Designing an antibody against a Streptomyces phosphopantetheine-binding protein

The target is a phosphopantetheine-binding protein from Streptomyces, or possibly one domain of it. The site is a largely acidic patch spanning a helix and the following loop. The binder is an antibody Fv.

Target sequence: MERTRRIREMLEEQFLIEFDGELTGRSDLFKAGVIDSFGYVQLLSSIEQEFSIHLKDEDFLKNILTSLESIDAFVATKIAERDDR

Starting design: VH: EVQLQESGPSLVKPSQTLSLTCSVTGDLIYRRKWSWIRKFPGNKLEYMGYISYDGSTNYHPSLKSRISITRDTSKNQHYLQLSSVTTEDTATYYCANIRRGYWGEGTLVTVSA VL: DIVLTQSPATLSVTPGDSVSLSCRASQSVDDYFHWYQQKSHESPRLLIKYADELMSGIPSRFSGSGSGTDFTLSINSVETEDFGMYFCQQIGSAPRTFGGGTKLEIK

Co-folded model of the target and the binder:
């Protein structure tokens, strides 16, 4: 899926990682030591620009965005909200 | 554009250490993972291991006691050392960034008395 | 180690034919799976990453499919520059392993 591929590429480039059988789309990137609070804010800003969406302050506080899968699902929701306006 | 070039001796005697250099142009090695792969006679490929941007390494378990991958970021080079070689280590050795599809030209190393 | 079994070992075709190359993994690797081409006297070239993602600069006649244990590389209308070796690779379980290769040769 194109959205998922773009998000995976963003994560791999920004955090210098490769997804594989050890670091999967379900892996908790904070527990894996890939992302910290600063990197998370930068990632969300990059996502806003890449997909032309707006993220609220409360979006930055949600713990559901710890993995590729959760980020992908969240971005899908935000794109749908943008397109329905 | 990114280019990778392997260099080192083409002939190594058994029990010696094989040492190869990968020179990278067009990218900074501290920003990527860099791998070593070898191709045996008969077209079998083996993934030997990699060095990550922070200097950490991951090695194929069968090679772990003999392999060392290191780097010099000031020269934009990374290195393979394989100790206690035998004739079974005869292969073409490649350095690569797998995810981005960058490969060197490969260098044939023959291990022979 | 995950064993990748490629079939057939050799595939003889005429330019213009369409072909499929198979790679089977001994355990599931999800989509952590790549395809490479290697022509004589050249380095391997990454064709497809993550089972079906065509690399930039690779002709659209190449495509990949599959997940889990069964993977296929398809070439629509083989061209003369396509002859050579094709290897599959899994990165779903350490150690990362390659298949034994399929030789695509002119009939």
């Amino acid at each position: 899926m194109e959205r998922t591929r773009r998000i995976r590429e963003m994560l791999e480039e920004q955090f210098l990682i490769e997804f594989d059988g050890e670091l999967t789309g379900r892996s908790d990137l904070f527990k894996a030591g890939v992302i910290d609070s600063f990197g998370y804010v930068q990632l969300l800003s990059s996502i806003e620009q890449e997909f032309s969406i707006h993220l609220k302050d409360e979006d930055f506080l949600k713990n559901i965005l710890t993995s590729l899968e959760s980020i992908d699902a969240f971005v899908a929701t935000k794109i749908a909200e943008r397109d329905d306006r | 554009e990114v280019q990778l070039q392997e260099s080192g001796p083409s002939l190594v005697k058994p029990s010696q250490t094989l040492s190869l250099t990968c020179s990278v142009t067009g990218d900074l090695i501290y920003r990527r993972k860099w791998s070593w792969i070898r191709k045996f006679p008969g077209n079998k490929l083996e993934y030997m291991g990699y060095i990550s941007y922070d200097g950490s390494t991951n090695y194929h378990p069968s090679l772990k006691s003999r392999i060392s991958i290191t780097r010099d970021t000031s020269k934009n080079q990374h290195y393979l050392q394989l100790s206690s070689v035998t004739t079974e280590d005869t292969a073409t050795y490649y350095c690569a960034n797998i995810r981005r599809g960058y490969w060197g030209e490969g260098t044939l190393v023959t291990v022979s008395a | 180690d995950i064993v990748l079994t490629q079939s057939p070992a050799t595939l003889s075709v005429t330019p213009g034919d369409s072909v499929s190359l198979s790679c089977r993994a001994s355990q599931s690797v999800d989509d952590y799976f790549h395809w490479y081409q290697q022509k004589s006297h050249e380095s391997p070239r990454l064709l497809i990453k993550y089972a079906d993602e065509l690399m930039s600069g690779i002709p659209s006649r190449f495509s990949g499919s599959g997940s889990g244990t069964d993977f296929t590389l398809s070439i629509n209308s083989v061209e003369t520059e396509d002859f050579g070796m094709y290897f599959c690779q899994q990165i779903g379980s350490a150690p990362r392993t390659f298949g034994g290769g399929t030789k695509l040769e002119i009939k």

All structures and outcomes here are computed rather than measured. Numbering is sequential along each chain. Binder residues are marked VH or VL, and unmarked residues belong to the target. Each design modifies the best design so far and is compared with it.

In which direction does affinity shift on changing VH arginine 99 to histidine, VH arginine 100 to asparagine and VL lysine 49 to tyrosine? The old residues form salt bridges with Glu12, Glu13 and Glu9, respectively.

Prediction: Neither direction; affinity is likely about unchanged, and the starting design stays. VH Asn100 loses contact, but VH His99 hydrogen-bonds to Glu12 and VL Tyr49 to Glu9, perhaps compensating for the lost charge pairs.

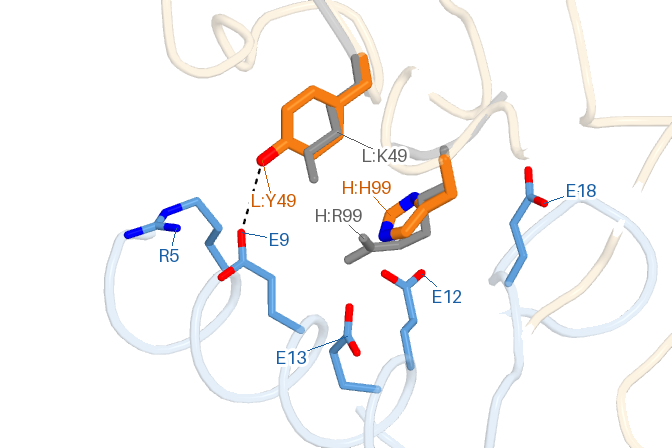
VH arginine 99 to histidine and VL lysine 49 to tyrosine near Glu9, Glu12 and Glu18, with old side chains gray, new ones orange and target residues blue. Dashes in these pictures mark polar contacts in a single prediction; the description keeps to bonds found in a majority of the models.

Could changing VH lysine 33 to glutamate, VH arginine 99 to tyrosine, VL lysine 49 to methionine and VL isoleucine 91 to threonine boost binding? The old residues contact Glu18, Glu12 and Glu18, Glu9, and Asp20 and Gly21, respectively.

Prediction: No, binding likely weakens, and no reliable pose emerges. Removing three positive charges and placing an acid near Glu18 probably suits this acidic surface poorly.

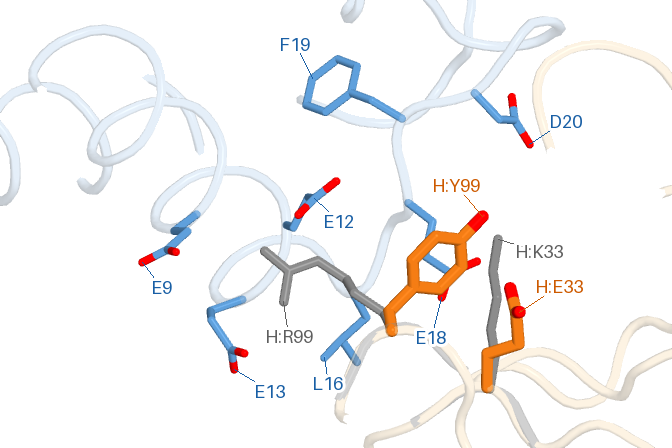
VH arginine 99 to tyrosine and VH lysine 33 to glutamate, laid onto the earlier pose near Glu12 and Glu18.

How does changing VH tyrosine 30 to valine, VH arginine 99 to isoleucine, VL tyrosine 32 to leucine and VL tyrosine 50 to valine look for binding? VH Tyr30 has no steady contact, and VH Arg99 reaches Glu12 and Glu18. In CDR-L1, VL Tyr32 lies against Phe19, Asp20, Gly21 and Thr24 and hydrogen-bonds to the Gly25 backbone. In CDR-L2, VL Tyr50 rests on Arg8 and hydrogen-bonds to Glu12 and the Phe19 backbone.

Prediction: Poor; modelled binding deteriorates and the pose is uncertain. Aliphatic side chains cannot supply those hydrogen bonds, which may explain it.

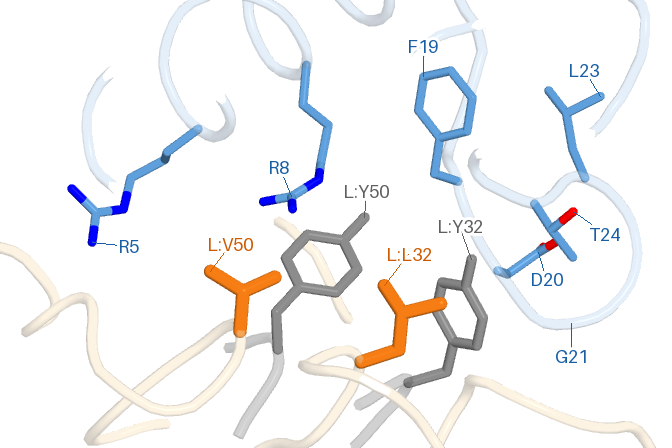
VL tyrosine 32 to leucine and VL tyrosine 50 to valine near Arg8, Phe19 and Thr24.

How would you rate changing VH arginine 99 to proline and VL isoleucine 91 to arginine? The first pairs with Glu12 in CDR-H3; the second, in CDR-L3, touches Asp20 and shares a backbone hydrogen bond with Gly21.

Prediction: Neutral, most likely, so the starting design stays. VH Pro99 touches only Glu18, and the bridges to Glu9 and Glu13 also disappear. VL Arg91 keeps the backbone bond and pairs with Glu18, possibly offsetting these losses.

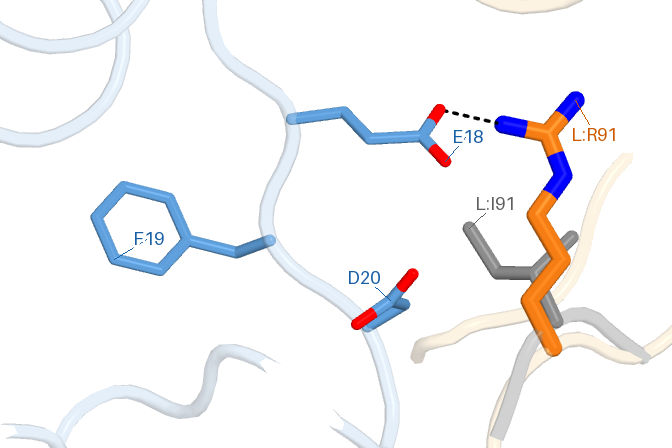
VL isoleucine 91 to arginine near Glu18, Phe19 and Asp20.

Which way does affinity move on changing VH lysine 33 to histidine and VH tyrosine 53 to lysine? They rest against Glu18 and Leu16, respectively.

Prediction: Neither way; expected affinity stays about level, and neither change is kept. VH His33 loses contact, while VH Lys53 still meets Leu16, suggesting that this contact needs no aromatic ring.

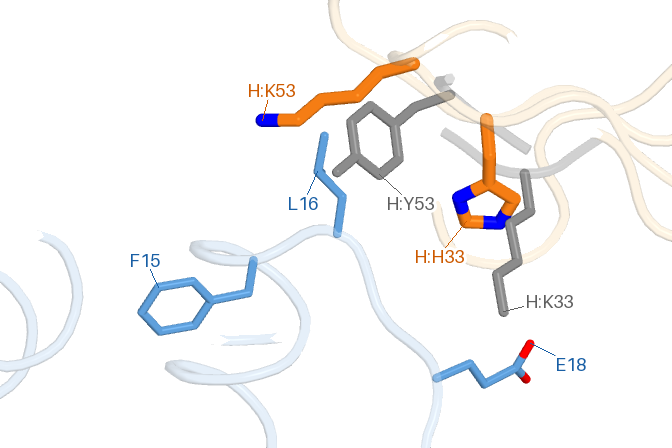
VH tyrosine 53 to lysine and VH lysine 33 to histidine near Leu16 and Glu18.

Could changing VH tyrosine 53 to glutamate, VL aspartate 31 to alanine and VL tyrosine 32 to arginine strengthen binding? The first touches Leu16, the second grazes Arg8, and the third covers the target loop.

Prediction: No, it likely reduces binding, with no dependable pose. Charged side chains may fit these packing sites poorly here, although the three effects cannot be separated.

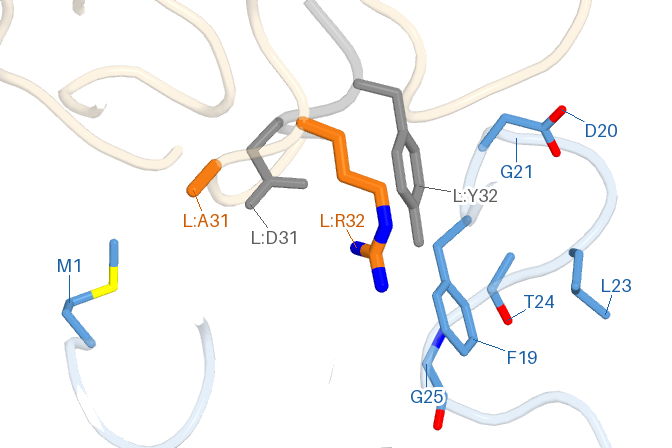
VL tyrosine 32 to arginine and VL aspartate 31 to alanine near Phe19, Asp20 and Thr24.

What is the outlook for changing VH lysine 33 to glutamate, VH arginine 99 to leucine, VL tyrosine 32 to phenylalanine and VL tyrosine 50 to arginine? Both VH residues touch Glu18, and both tyrosines hydrogen-bond to the loop backbone.

Prediction: Poor; computed binding worsens, and placement is unreliable. Plausible causes include the missing hydroxyls, an acid facing Glu18 and an arginine facing Arg8.

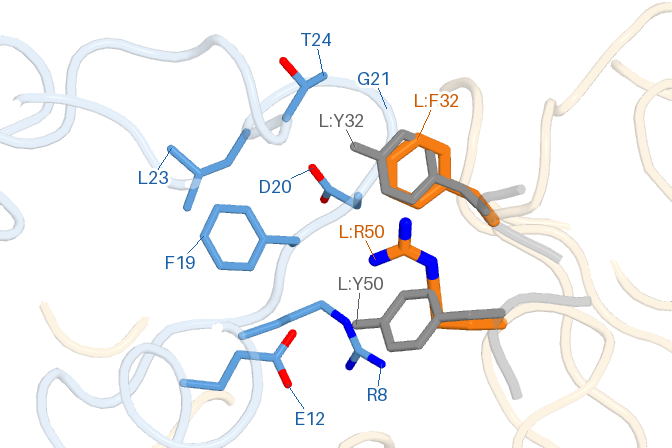
VL tyrosine 32 to phenylalanine and VL tyrosine 50 to arginine near Arg8, Glu12 and Phe19.

How would you rate changing VH arginine 31 to lysine, VL tyrosine 32 to isoleucine, VL tyrosine 50 to histidine and VL glutamate 53 to leucine? VH Arg31 brushes Leu16, the tyrosines hold the loop, and VL Glu53 pairs with Arg8.

Prediction: Harmful, most likely, with no trustworthy pose. Losing both tyrosines and a salt bridge may remove too much support.

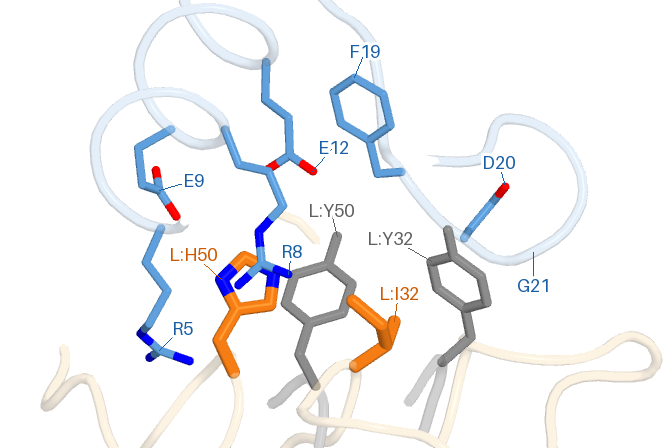
VL tyrosine 32 to isoleucine and VL tyrosine 50 to histidine near Arg8, Glu12 and Phe19.

In which direction does affinity shift on changing VH arginine 31 to tyrosine, VH lysine 33 to arginine and VL aspartate 31 to asparagine? These graze Leu16, rest on Glu18 and graze Arg8, respectively.

Prediction: Upward; affinity likely rises, and all three changes carry forward. VH Tyr31 only brushes Leu16, and VL Asn31 has no steady contact. VH Arg33, in CDR-H1, adds a salt bridge to Glu18, a plausible but unisolated source of the gain.

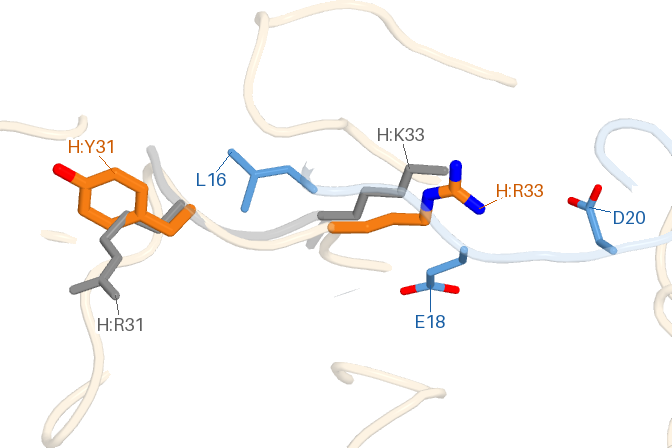
VH lysine 33 to arginine and VH arginine 31 to tyrosine near Leu16 and Glu18.

Could changing VH tyrosine 53 to histidine and VL aspartate 30 to glutamate boost binding? The tyrosine meets Leu16 from CDR-H2; the aspartate has no steady partner.

Prediction: Yes, it likely boosts binding, and both changes are kept. VH His53 retains the packing and hydrogen-bonds to the Leu16 backbone, while the longer VL Glu30 reaches Arg26. These additions apparently outweigh a lost bridge between VH Arg32 and Glu13.

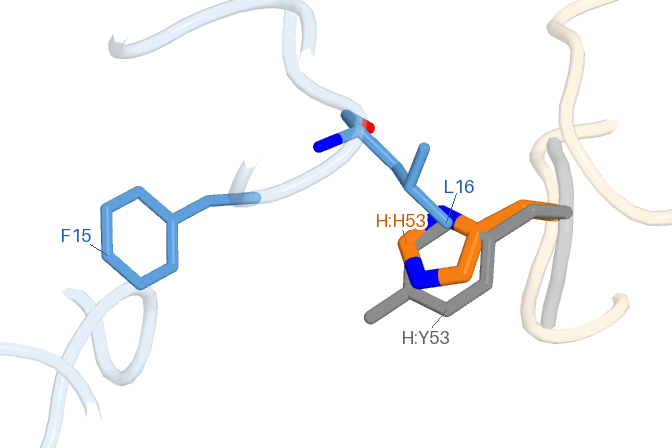
VH tyrosine 53 to histidine near Phe15 and Leu16.

How does changing VH arginine 33 to tyrosine, VL tyrosine 32 to threonine, VL tyrosine 50 to tryptophan and VL glycine 92 to leucine look? The arginine pairs with Glu18, the tyrosines grip the loop, and the glycine skims Gly21.

Prediction: Very poor; modelled binding deteriorates sharply, without a credible pose. Lost polar contacts and added bulk could both contribute.

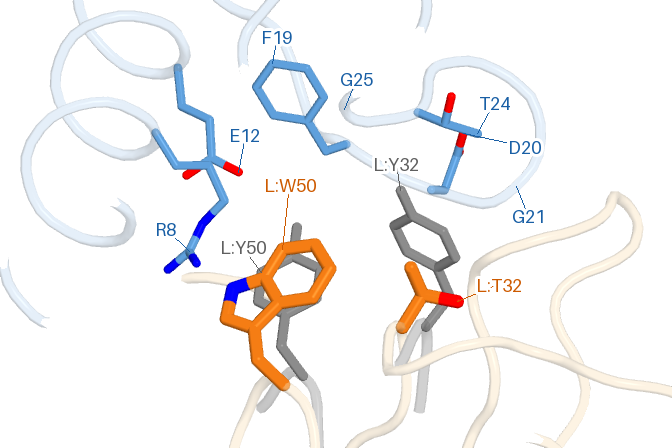
VL tyrosine 32 to threonine and VL tyrosine 50 to tryptophan, laid onto the earlier pose near Glu12, Phe19 and Gly25.

How would you rate changing VH tyrosine 31 to arginine, VH serine 52 to aspartate, VH arginine 100 to lysine and VL isoleucine 91 to leucine? VH Tyr31 now rests on Leu16, VH Ser52 has no steady contact, VH Arg100 pairs with Glu13, and VL Ile91 meets Asp20 and Gly21.

Prediction: Beneficial, most likely; this becomes the best design so far. VH Arg32 regains Glu13, which VH Arg31 and VH Lys100 only graze. VH Asp52 makes no steady contact, and VL Leu91 preserves the old ones. The contacts do not clearly explain the gain.

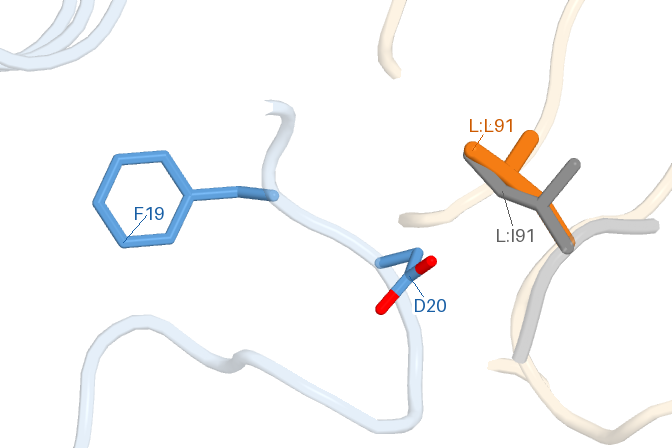
VL isoleucine 91 to leucine near Phe19 and Asp20.

Which way does affinity move on changing VL tyrosine 32 to histidine and VL glutamate 53 to aspartate? The tyrosine spans the loop from Phe19 to Gly25; the glutamate contacts Arg5 and Arg8.

Prediction: Downward; affinity likely drops. VL Asp53 keeps both contacts. VL His32 hydrogen-bonds to the Asp20 backbone but loses Phe19 and Gly25, so its shorter reach is the likelier cause.

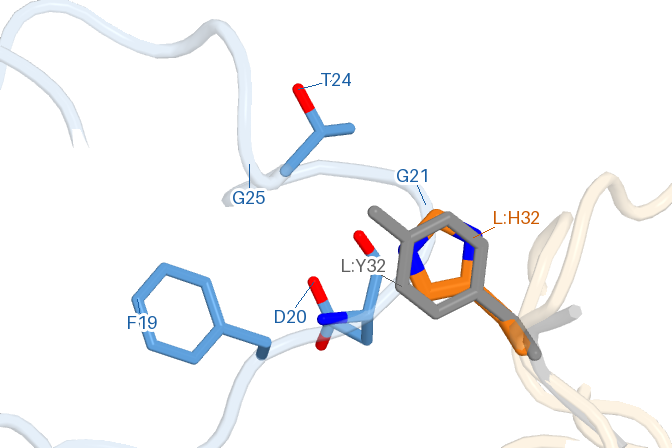
VL tyrosine 32 to histidine near Phe19, Asp20 and Gly25.

Could changing VH arginine 31 to tyrosine and VL tyrosine 32 to threonine improve binding? The arginine brushes Glu13 and Leu16; the tyrosine covers the loop.

Prediction: No, binding likely falls steeply. VH Tyr31 rests on Leu16, VL Thr32 reaches only Asp20, and VL Leu91 loses its Asp20 contact. Since VH Tyr31 appeared in earlier improved designs, the small threonine is probably responsible.

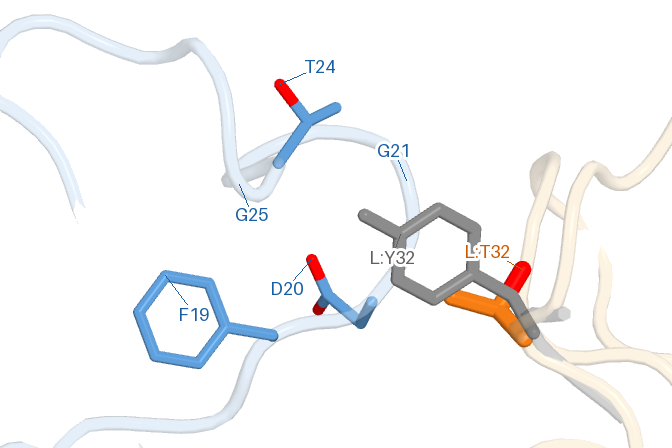
VL tyrosine 32 to threonine near Phe19, Asp20 and Gly25.

What is the outlook for changing VL glutamate 30 to glutamine, VL tyrosine 32 to leucine and VL alanine 94 to aspartate? They pair with Arg26, cover the loop and graze Glu22, respectively.

Prediction: Very poor; expected binding is far weaker. VL Gln30 trades the salt bridge for a hydrogen bond, VL Leu32 touches only Asp20, and VL Asp94 puts like charge beside Glu22. All three may hurt, despite a new bridge from VH Arg99 to Glu18.

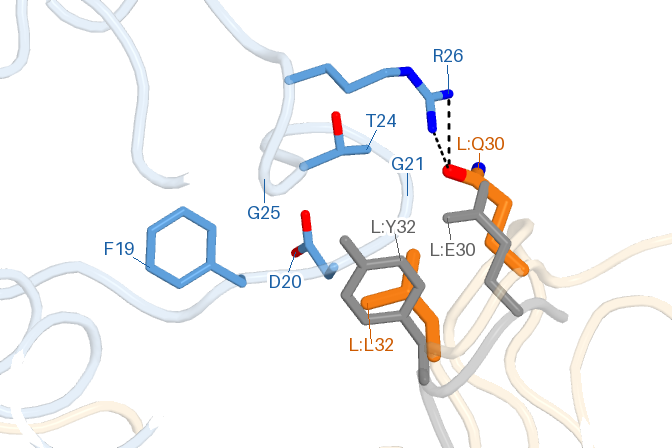
VL tyrosine 32 to leucine and VL glutamate 30 to glutamine near Asp20, Gly25 and Arg26.

How would you rate changing VH arginine 33 to lysine, VL tyrosine 32 to asparagine, VL leucine 91 to lysine and VL glycine 92 to tyrosine? VH Arg33 now only rests on Glu18, while the VL residues meet the loop around Gly21.

Prediction: Very harmful, most likely. Both lysines pair with Glu18, VL Arg96 switches there from Asp20, and VL Tyr92 engages Gly21. VL Asn32 touches only Asp20, and the additions apparently cannot replace the tyrosine's broad coverage.

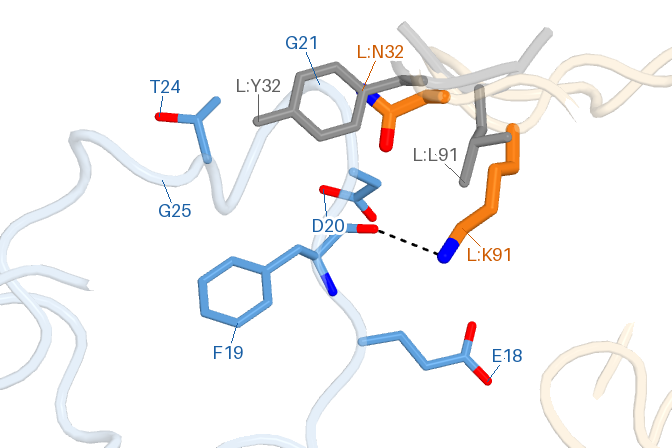
VL tyrosine 32 to asparagine and VL leucine 91 to lysine near Glu18, Phe19 and Asp20.

In which direction does affinity shift on changing VH arginine 32 to serine, VH arginine 99 to phenylalanine, VL glutamate 30 to glutamine and VL glutamate 53 to threonine? These form salt bridges with Glu13, Glu12 and Glu13, Arg26, and Arg8, respectively.

Prediction: Downward; affinity likely drops a long way. VH Ser32 and VL Gln30 lose contact, VH Phe99 lies against Glu12 and Glu18, and VL Thr53 hydrogen-bonds to Arg8. Bridges gained by VH Arg33 and VL Lys49 seem insufficient against so many lost charge pairs.

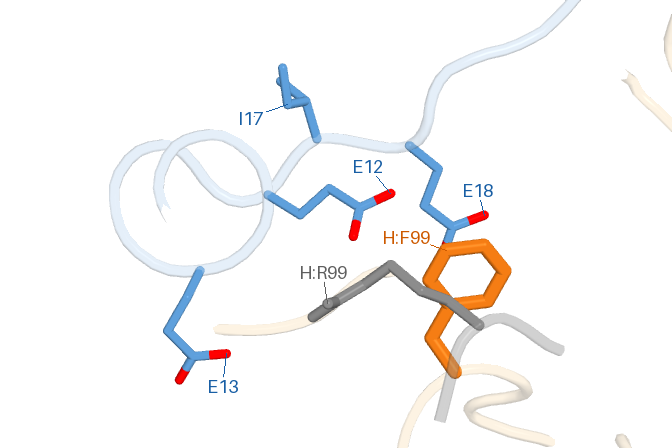
VH arginine 99 to phenylalanine near Glu12, Glu13 and Glu18.

The best design overall is the twelfth, predicted to bind far better than the start, with a confidently modelled interface. It differs by VH Arg33, Asp52, His53 and Lys100, and VL Glu30, Asn31 and Leu91.

Final design: VH: EVQLQESGPSLVKPSQTLSLTCSVTGDLIYRRRWSWIRKFPGNKLEYMGYIDHDGSTNYHPSLKSRISITRDTSKNQHYLQLSSVTTEDTATYYCANIRKGYWGEGTLVTVSA VL: DIVLTQSPATLSVTPGDSVSLSCRASQSVENYFHWYQQKSHESPRLLIKYADELMSGIPSRFSGSGSGTDFTLSINSVETEDFGMYFCQQLGSAPRTFGGGTKLEIK

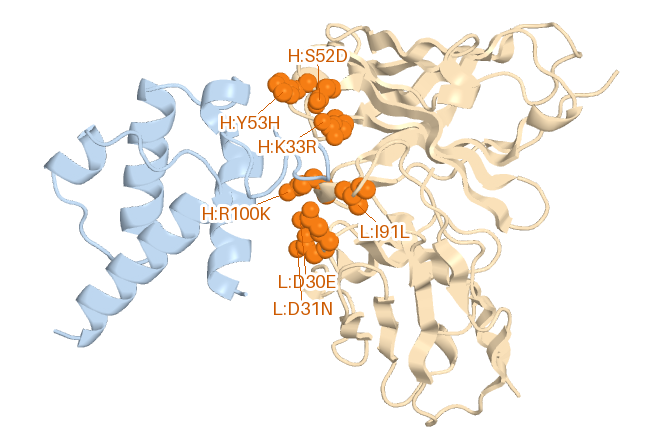
The whole final complex, with the target pale blue, the binder pale orange and side chains that differ from the start as orange spheres.

The predictions favor tyrosine at VL 32, long enough to cover the loop and hydrogen-bond to Gly25. Every design replacing it fares worse, though each carries other changes. VL Tyr50, linking Arg8, Glu12 and Phe19, also looks worth keeping, but is only ever replaced alongside VL Tyr32.

They also favor matched charges: arginines at VH 32, 33 and 99 and VL 96 facing Glu12, Glu13, Glu18 and Asp20, and glutamates at VL 30 and 53 facing Arg26 and Arg8. Histidine at VH 53 offers Leu16 both packing and a backbone hydrogen bond, and leucine at VL 91 sits against Asp20 while its backbone holds Gly21. Some bridges, including that of VH Arg99, appear exchangeable for other polar contacts. The predictions argue against removing many charge pairs without compensation, putting acids beside Glu18 or Glu22, and shrinking the side chain at VL 32.